Antibody Fv design against a RelE/StbE family toxin

The target is a bacterial addiction module toxin of the RelE/StbE family, or possibly one domain of it. The binder is an antibody Fv, with its heavy chain (HC) and light chain (LC) each numbered sequentially. All structures and binding effects here are computed, not measured.

Target sequence: MKVVWTEPARQDLRQIFEYIAEDSPKAASKLLSIIQERAVLLQDNPHMGRMGRVDGTRELVIAGTTYILPYRVKDNQIQILAVFHEARQWPETFELN

Starting design: VH: QVQLLESGGGLVQPGGSLRLSCAASGFTFRGFAMSWVRQAPGKGLEWVSGIHWLFGDTYYADSVKGRFTISRDNSKNTLYLQMNSLRAEDTAVYYCARKLGGYLSSVEREYWGQGTLVTVSS VL: QSVLTQPPSASGTPGQRVTISCSGSSSNINLGLVSWYQQLPGTAPKLLIYKATNRASGVPDRFSGSKSGTSASLAISGLQSEDEADYYCSARVGDDGVRVFGGGTKLTVL

The site is mainly a helical stretch from target Y19 to I34, together with nearby loop residues such as T65 and H85. In the starting model, HC CDR-H2 covers the largely hydrophobic patch around target A27, L31 and I34, CDR-H3 lies against Y19 and H85, and the LC meets A21, E22, P25 and K26. Each mutant is made from the working design, the best so far, and compared with it.

HC F55→W/L100→H changes a CDR-H2 ring that packs against target A27, K30, L31, I34 and T65, and a CDR-H3 leucine with no stable contact. The pair is predicted to be deleterious. The mutant has no reliable pose; tryptophan may fit the patch poorly, but the histidine could also be responsible.

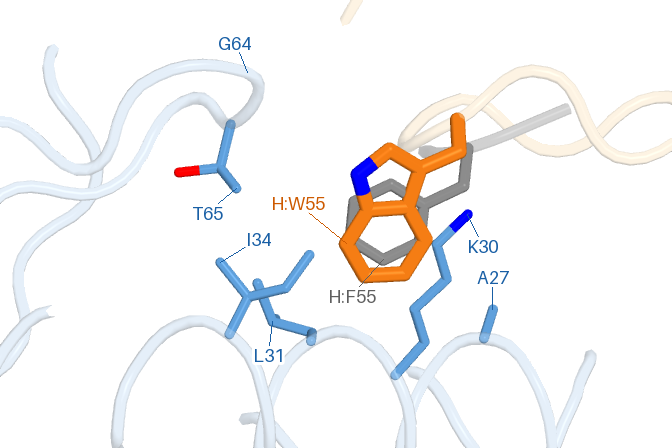
HC F55→W beside target A27, K30, L31, I34 and T65, with the old side chain gray, the new one orange and target residues blue. Only one of the repeated predictions is pictured each time, with dashes for its possible hydrogen bonds; the text goes by what most predictions agree on, which may be fewer bonds.

HC G101→P/G102→L replaces two CDR-H3 glycines. The first grazes target Y19, and the second hydrogen-bonds to it through the backbone. The predicted effect is strongly deleterious, and the binding mode becomes uncertain. Proline restricts the backbone and may bend the loop away from Y19.

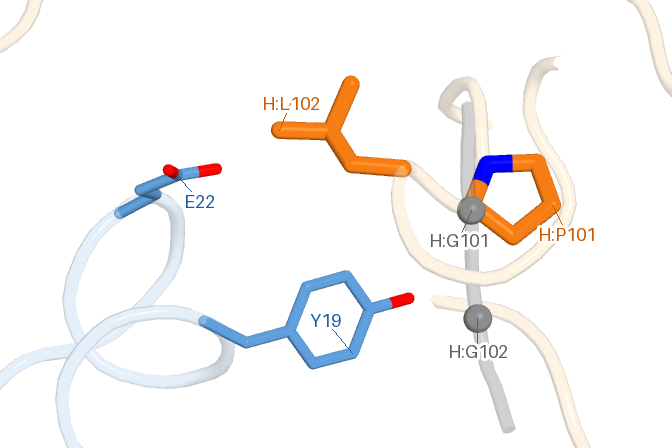
HC G101→P/G102→L near target Y19 and E22, overlaid on the earlier pose.

HC F55→N/Y59→Q exchanges two CDR-H2 aromatics for amides: F55 on the hydrophobic patch, and Y59, which packs on and hydrogen-bonds to target S24. This is predicted to be deleterious. No dependable pose emerges, plausibly because smaller polar groups cannot replace the packing of the rings.

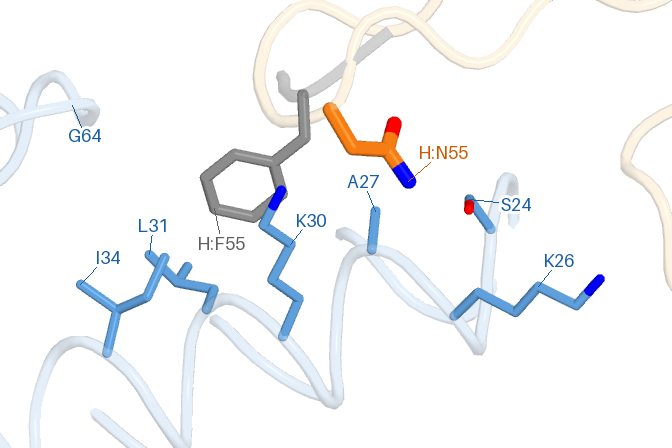
HC F55→N among target A27, K30, L31 and I34.

In LC L33→A/D96→Y, the CDR-L1 leucine rests on target E22 and the CDR-L3 aspartate on K26. The combination is predicted to be strongly deleterious and leaves the pose unresolved. Lost packing at E22 or an added ring near K26 could each contribute.

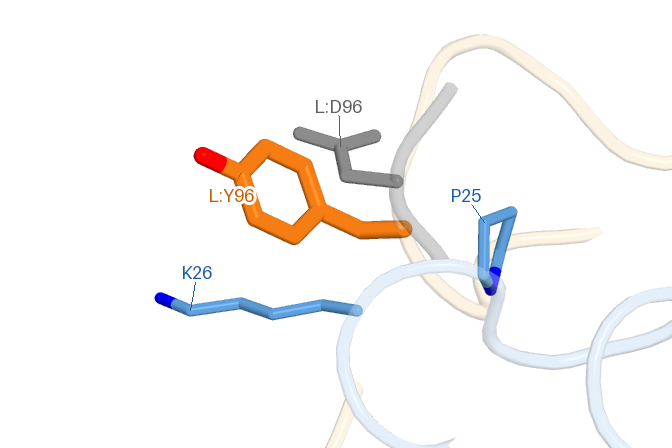
LC D96→Y near target P25 and K26.

HC S105→W/LC R92→Y alters a CDR-H3 serine lying against target Y19 and a CDR-L3 arginine that hydrogen-bonds to the A21 and E22 backbone and packs on P25. A strongly deleterious effect is predicted, with no settled pose. Tyrosine probably cannot reproduce the arginine's hydrogen bonds, and tryptophan may crowd the loop.

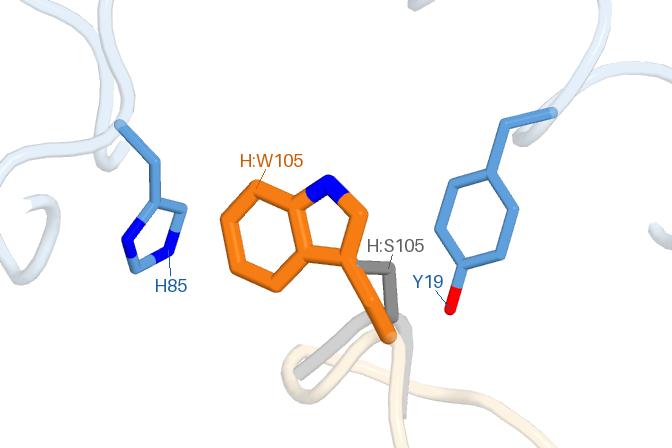
HC S105→W near target Y19 and H85, overlaid on the earlier pose.

HC L54→A/G101→A shortens a CDR-H2 leucine touching target L31 and adds a methyl to the glycine that brushes Y19. The mutant is predicted to be deleterious. Its placement is uncertain, though less hydrophobic cover for L31 is a reasonable explanation.

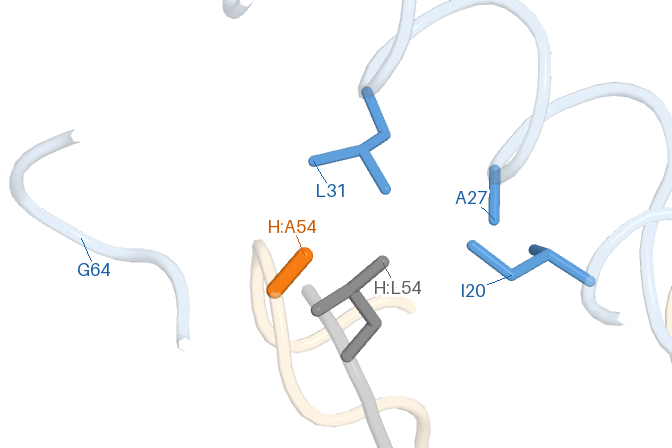
HC L54→A near target I20, A27 and L31.

HC F55→W/Y103→I combines tryptophan on the hydrophobic patch with replacement of the CDR-H3 tyrosine that packs on target H85. Here the prediction is strongly deleterious, again without a reliable pose. The drop exceeds that of the earlier F55→W mutant, hinting that the ring against H85 matters, although the accompanying mutations differ.

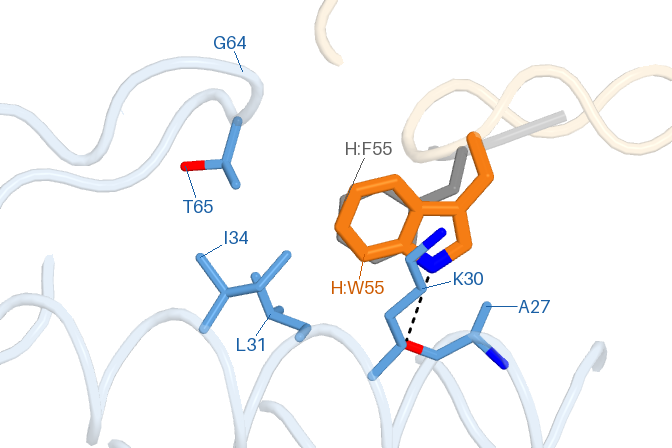
HC F55→W facing target A27, K30, L31, I34 and T65.

LC L33→Y/R92→K changes the leucine on target E22 and the arginine bonded to the A21 and E22 backbone. It is predicted to be deleterious, and the complex cannot be placed with confidence. Lysine keeps the charge but lacks arginine's spread of hydrogen-bond donors, while tyrosine may be too large beside E22.

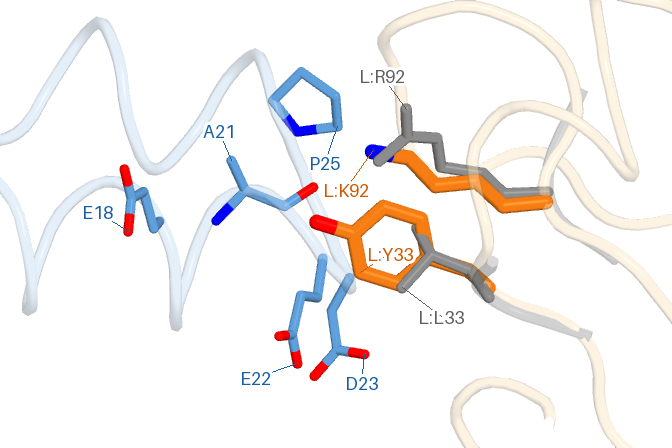
LC L33→Y/R92→K near target A21, E22, D23 and P25, overlaid on the earlier pose.

HC G101→R/G102→R puts arginines in place of the two glycines beside target Y19, one in glancing contact and one bonded through its backbone. The change is predicted to be beneficial and becomes the working design. HC R102 packs on Y19 and forms a salt bridge with E22, while R101 only brushes Y19. HC D57 gains contact with target K26; HC L104 and S105 lose their Y19 contacts, and LC R92 loses its bond to E22. Positive charge beside the acidic E22 probably outweighs these losses.

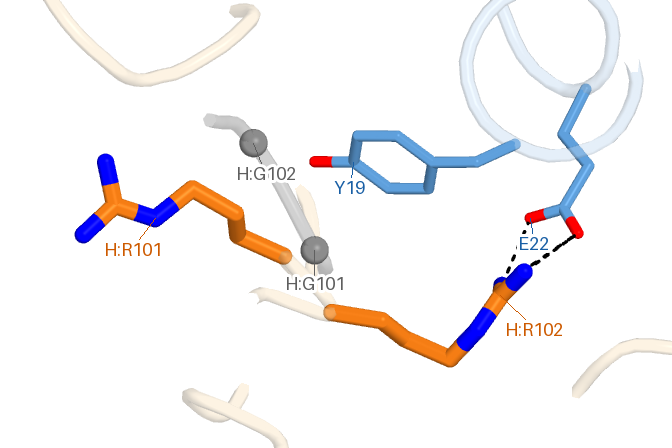
HC G101→R/G102→R beside target Y19 and E22, with the old binder overlaid on the new pose.

HC Y59→T/R102→K changes the tyrosine on target S24 and the new arginine on Y19 and E22. The predicted result is strongly deleterious. HC T59 has no stable contact, and K102 merely grazes Y19, with no salt bridge. Threonine seems too short to reach S24, and keeping the charge at 102 does not keep its contacts.

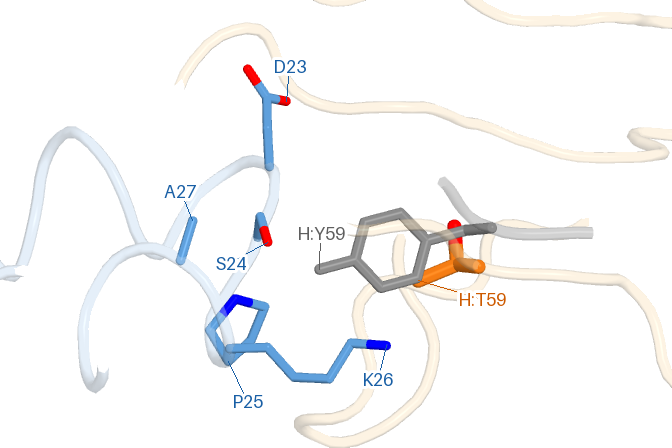
HC Y59→T near target S24, P25 and K26.

HC K99→R/S105→G involves a CDR-H3 lysine just touching target D23 and a serine that no longer has a stable contact. This pair is predicted to be beneficial, and both mutations are carried forward. HC R99 makes a salt bridge with D23, likely helped by arginine's longer reach. G105 makes no stable contact, so any contribution from it is probably through loop shape.

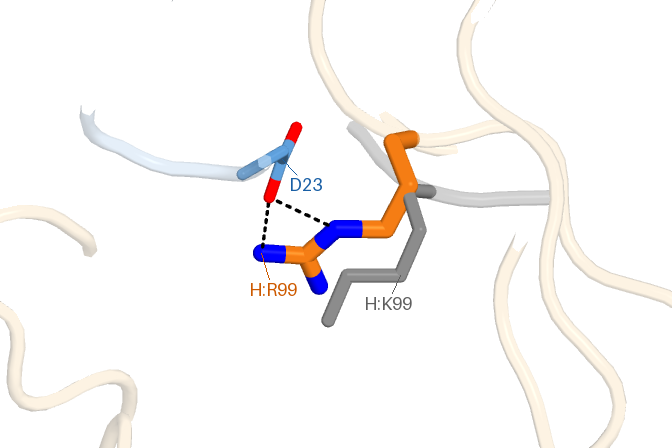
HC K99→R beside target D23.

LC D95→E/R99→E changes two peripheral CDR-L3 residues, which lightly touch target P25 and the E22/D23 pair, respectively. It is predicted to be strongly deleterious. No reliable pose results, but reversing a positive charge beside two target carboxylates would be expected to cause repulsion.

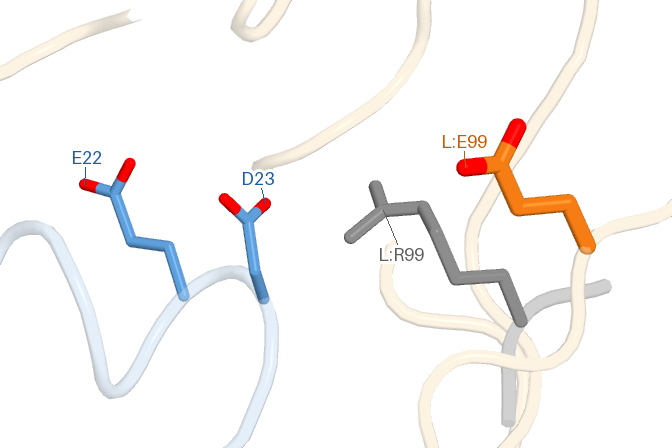
LC R99→E near target E22 and D23.

HC F55→Y/LC D96→L adds a hydroxyl to the ring on the hydrophobic patch and replaces an aspartate that now only skims target P25. The outcome is predicted to be strongly deleterious. HC Y55 keeps target A27, K30 and L31 but loses I34 and T65, and LC L96 has no stable contact. HC Y59 gains P25, while LC K51 loses its salt bridge with E22. The hydroxyl may keep the ring from seating fully, though both mutants that replace LC D96 fare poorly too.

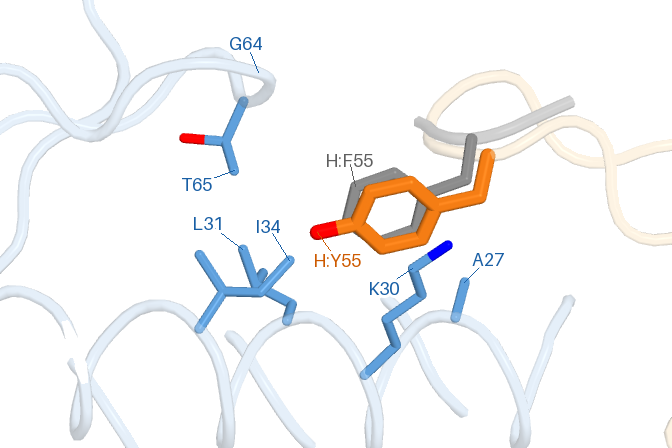
HC F55→Y among target A27, K30, L31, I34 and T65.

HC D57→I/R102→H replaces two salt-bridging residues: the CDR-H2 aspartate paired with target K26, and the arginine that pairs with E22 and packs on Y19. The mutant is predicted to be beneficial and is the new working design. HC I57 packs on K26 and A27, and HC L54 gains I20 and A27. HC H102 only brushes Y19, but R101 takes over the E22 salt bridge; HC L104 loses target R88. The likely gain is broader hydrophobic packing with E22 still paired, since an exposed salt bridge can be worth less than buried nonpolar surface.

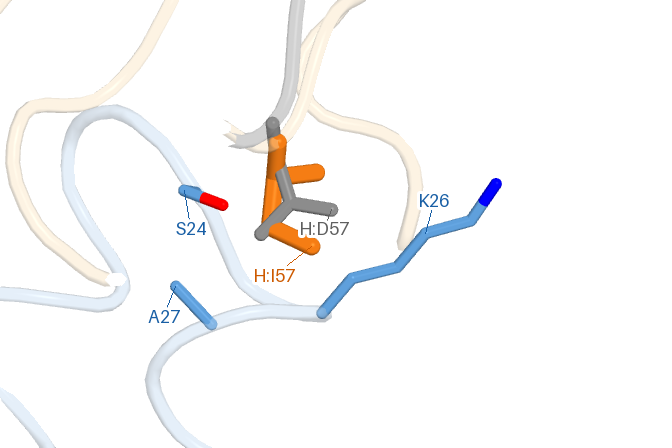
HC D57→I beside target S24, K26 and A27.

HC Y103→S/G105→R changes the tyrosine that packs on target H85 and A87 and bonds to Y19 through its backbone, along with a glycine skimming Y19. A deleterious effect is predicted. HC S103 packs only on Y19, and R105 finds no stable partner. HC H102 gains contacts with Y19 and E22, and L54 trades A27 for T65, but HC A33 and R99 stop packing on D23. Losing the ring probably removes an anchor on the H85 loop.

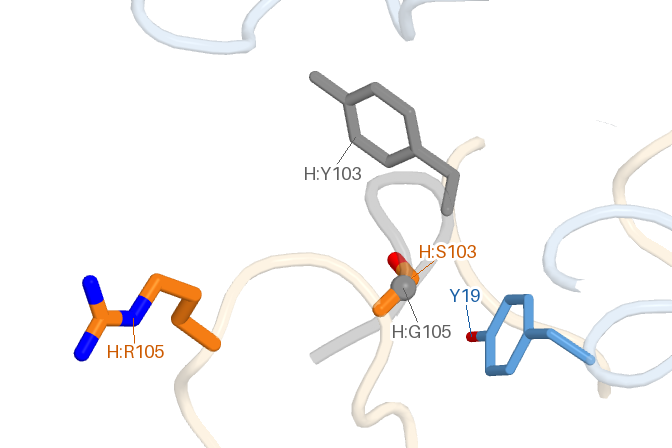
HC Y103→S/G105→R near target Y19, with the old binder overlaid on the new pose.

HC H102→Q/G105→M swaps two residues in light contact with target Y19. The pair is predicted to be deleterious. HC Q102 grazes Y19 and E22, and M105 has no stable contact. HC W53 gains packing on Y19 and LC K51 on E22, but the HC R101 salt bridge, the Y103 backbone bond and L54's contact with A27 disappear. This suggests a shift in CDR-H3 that costs its neighbors their interactions.

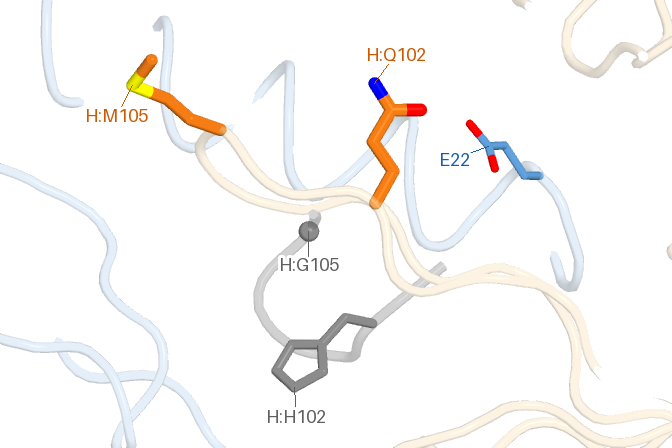
HC H102→Q/G105→M near target E22, with the old binder overlaid on the new pose.

LC L33→I/G97→R alters the leucine on target E22 and a CDR-L3 glycine at the edge of D23 and P25. This is predicted to be strongly deleterious. LC I33 retains only slight contact with E22, while R97 packs on P25 without forming a salt bridge. HC R101 loses both Y19 and E22, and HC A33 loses D23. New packing by HC W53 on Y67, HC H102 on Y19 and LC K51 on E22 apparently cannot make up for this disturbance around the acidic pair.

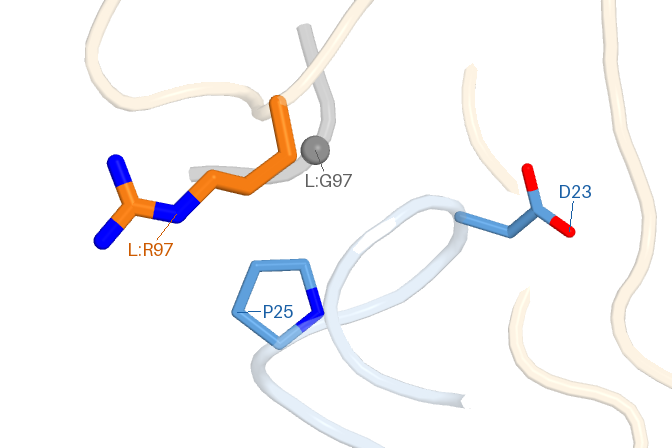
LC G97→R near target D23 and P25.

HC L54→P/LC K51→H changes the leucine now packed on target I20, A27 and L31, and the CDR-L2 lysine that forms a salt bridge with E22. The prediction is strongly deleterious, with no trustworthy pose. Proline may distort CDR-H2, and a mostly uncharged histidine is a poor partner for glutamate.

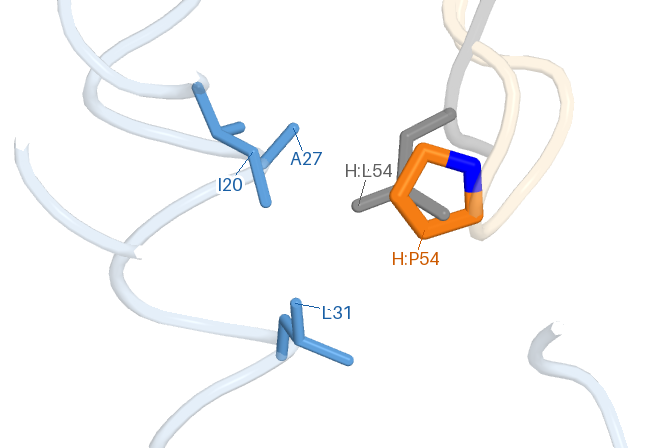
HC L54→P near target I20, A27 and L31.

The best design overall carries HC D57→I/K99→R/G101→R/G102→H/S105→G with the LC unchanged. It has a confidently modelled interface and is predicted to bind far better than the starting design.

Final design: VH: QVQLLESGGGLVQPGGSLRLSCAASGFTFRGFAMSWVRQAPGKGLEWVSGIHWLFGITYYADSVKGRFTISRDNSKNTLYLQMNSLRAEDTAVYYCARRLRHYLGSVEREYWGQGTLVTVSS VL: QSVLTQPPSASGTPGQRVTISCSGSSSNINLGLVSWYQQLPGTAPKLLIYKATNRASGVPDRFSGSKSGTSASLAISGLQSEDEADYYCSARVGDDGVRVFGGGTKLTVL

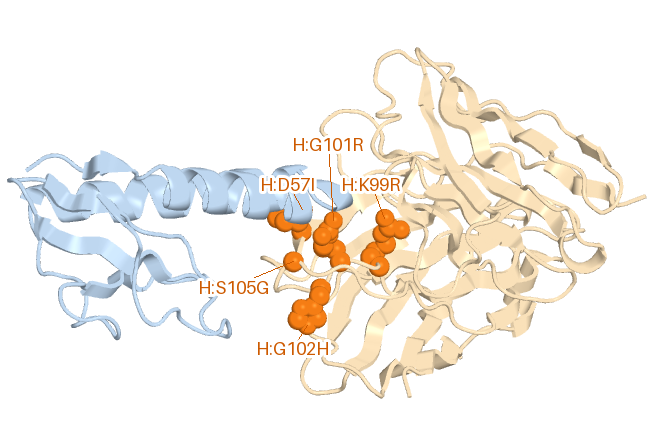
The final complex, with the target pale blue, the binder pale orange and side chains that differ from the start as orange spheres.

Because the mutations come in pairs, preferences at single positions remain inferences. On the hydrophobic face formed by target I20, A27, L31 and I34, the predictions favor nonpolar CDR-H2 side chains: leucine at HC 54, phenylalanine at 55 and isoleucine at 57. They also favor tyrosines at HC 59, reaching target S24 and K26, and at HC 103, against H85 and A87.

At target E22 and D23, the predictions favor positive partners, with HC R101 and LC K51 pairing with E22 and HC R99 with D23. LC L33 packs on E22, and LC R92 holds the A21 backbone and P25. Histidine at HC 102 and glycine at 105 accompany this arrangement while making little contact themselves.

The predictions argue against added negative charge near the acidic pair, prolines at HC 54 or 101, bulky residues at HC 105 and smaller replacements for the contacting aromatics. Even conservative swaps, such as tyrosine for HC F55, isoleucine for LC L33 or lysine for LC R92, appear only in mutants predicted to be deleterious.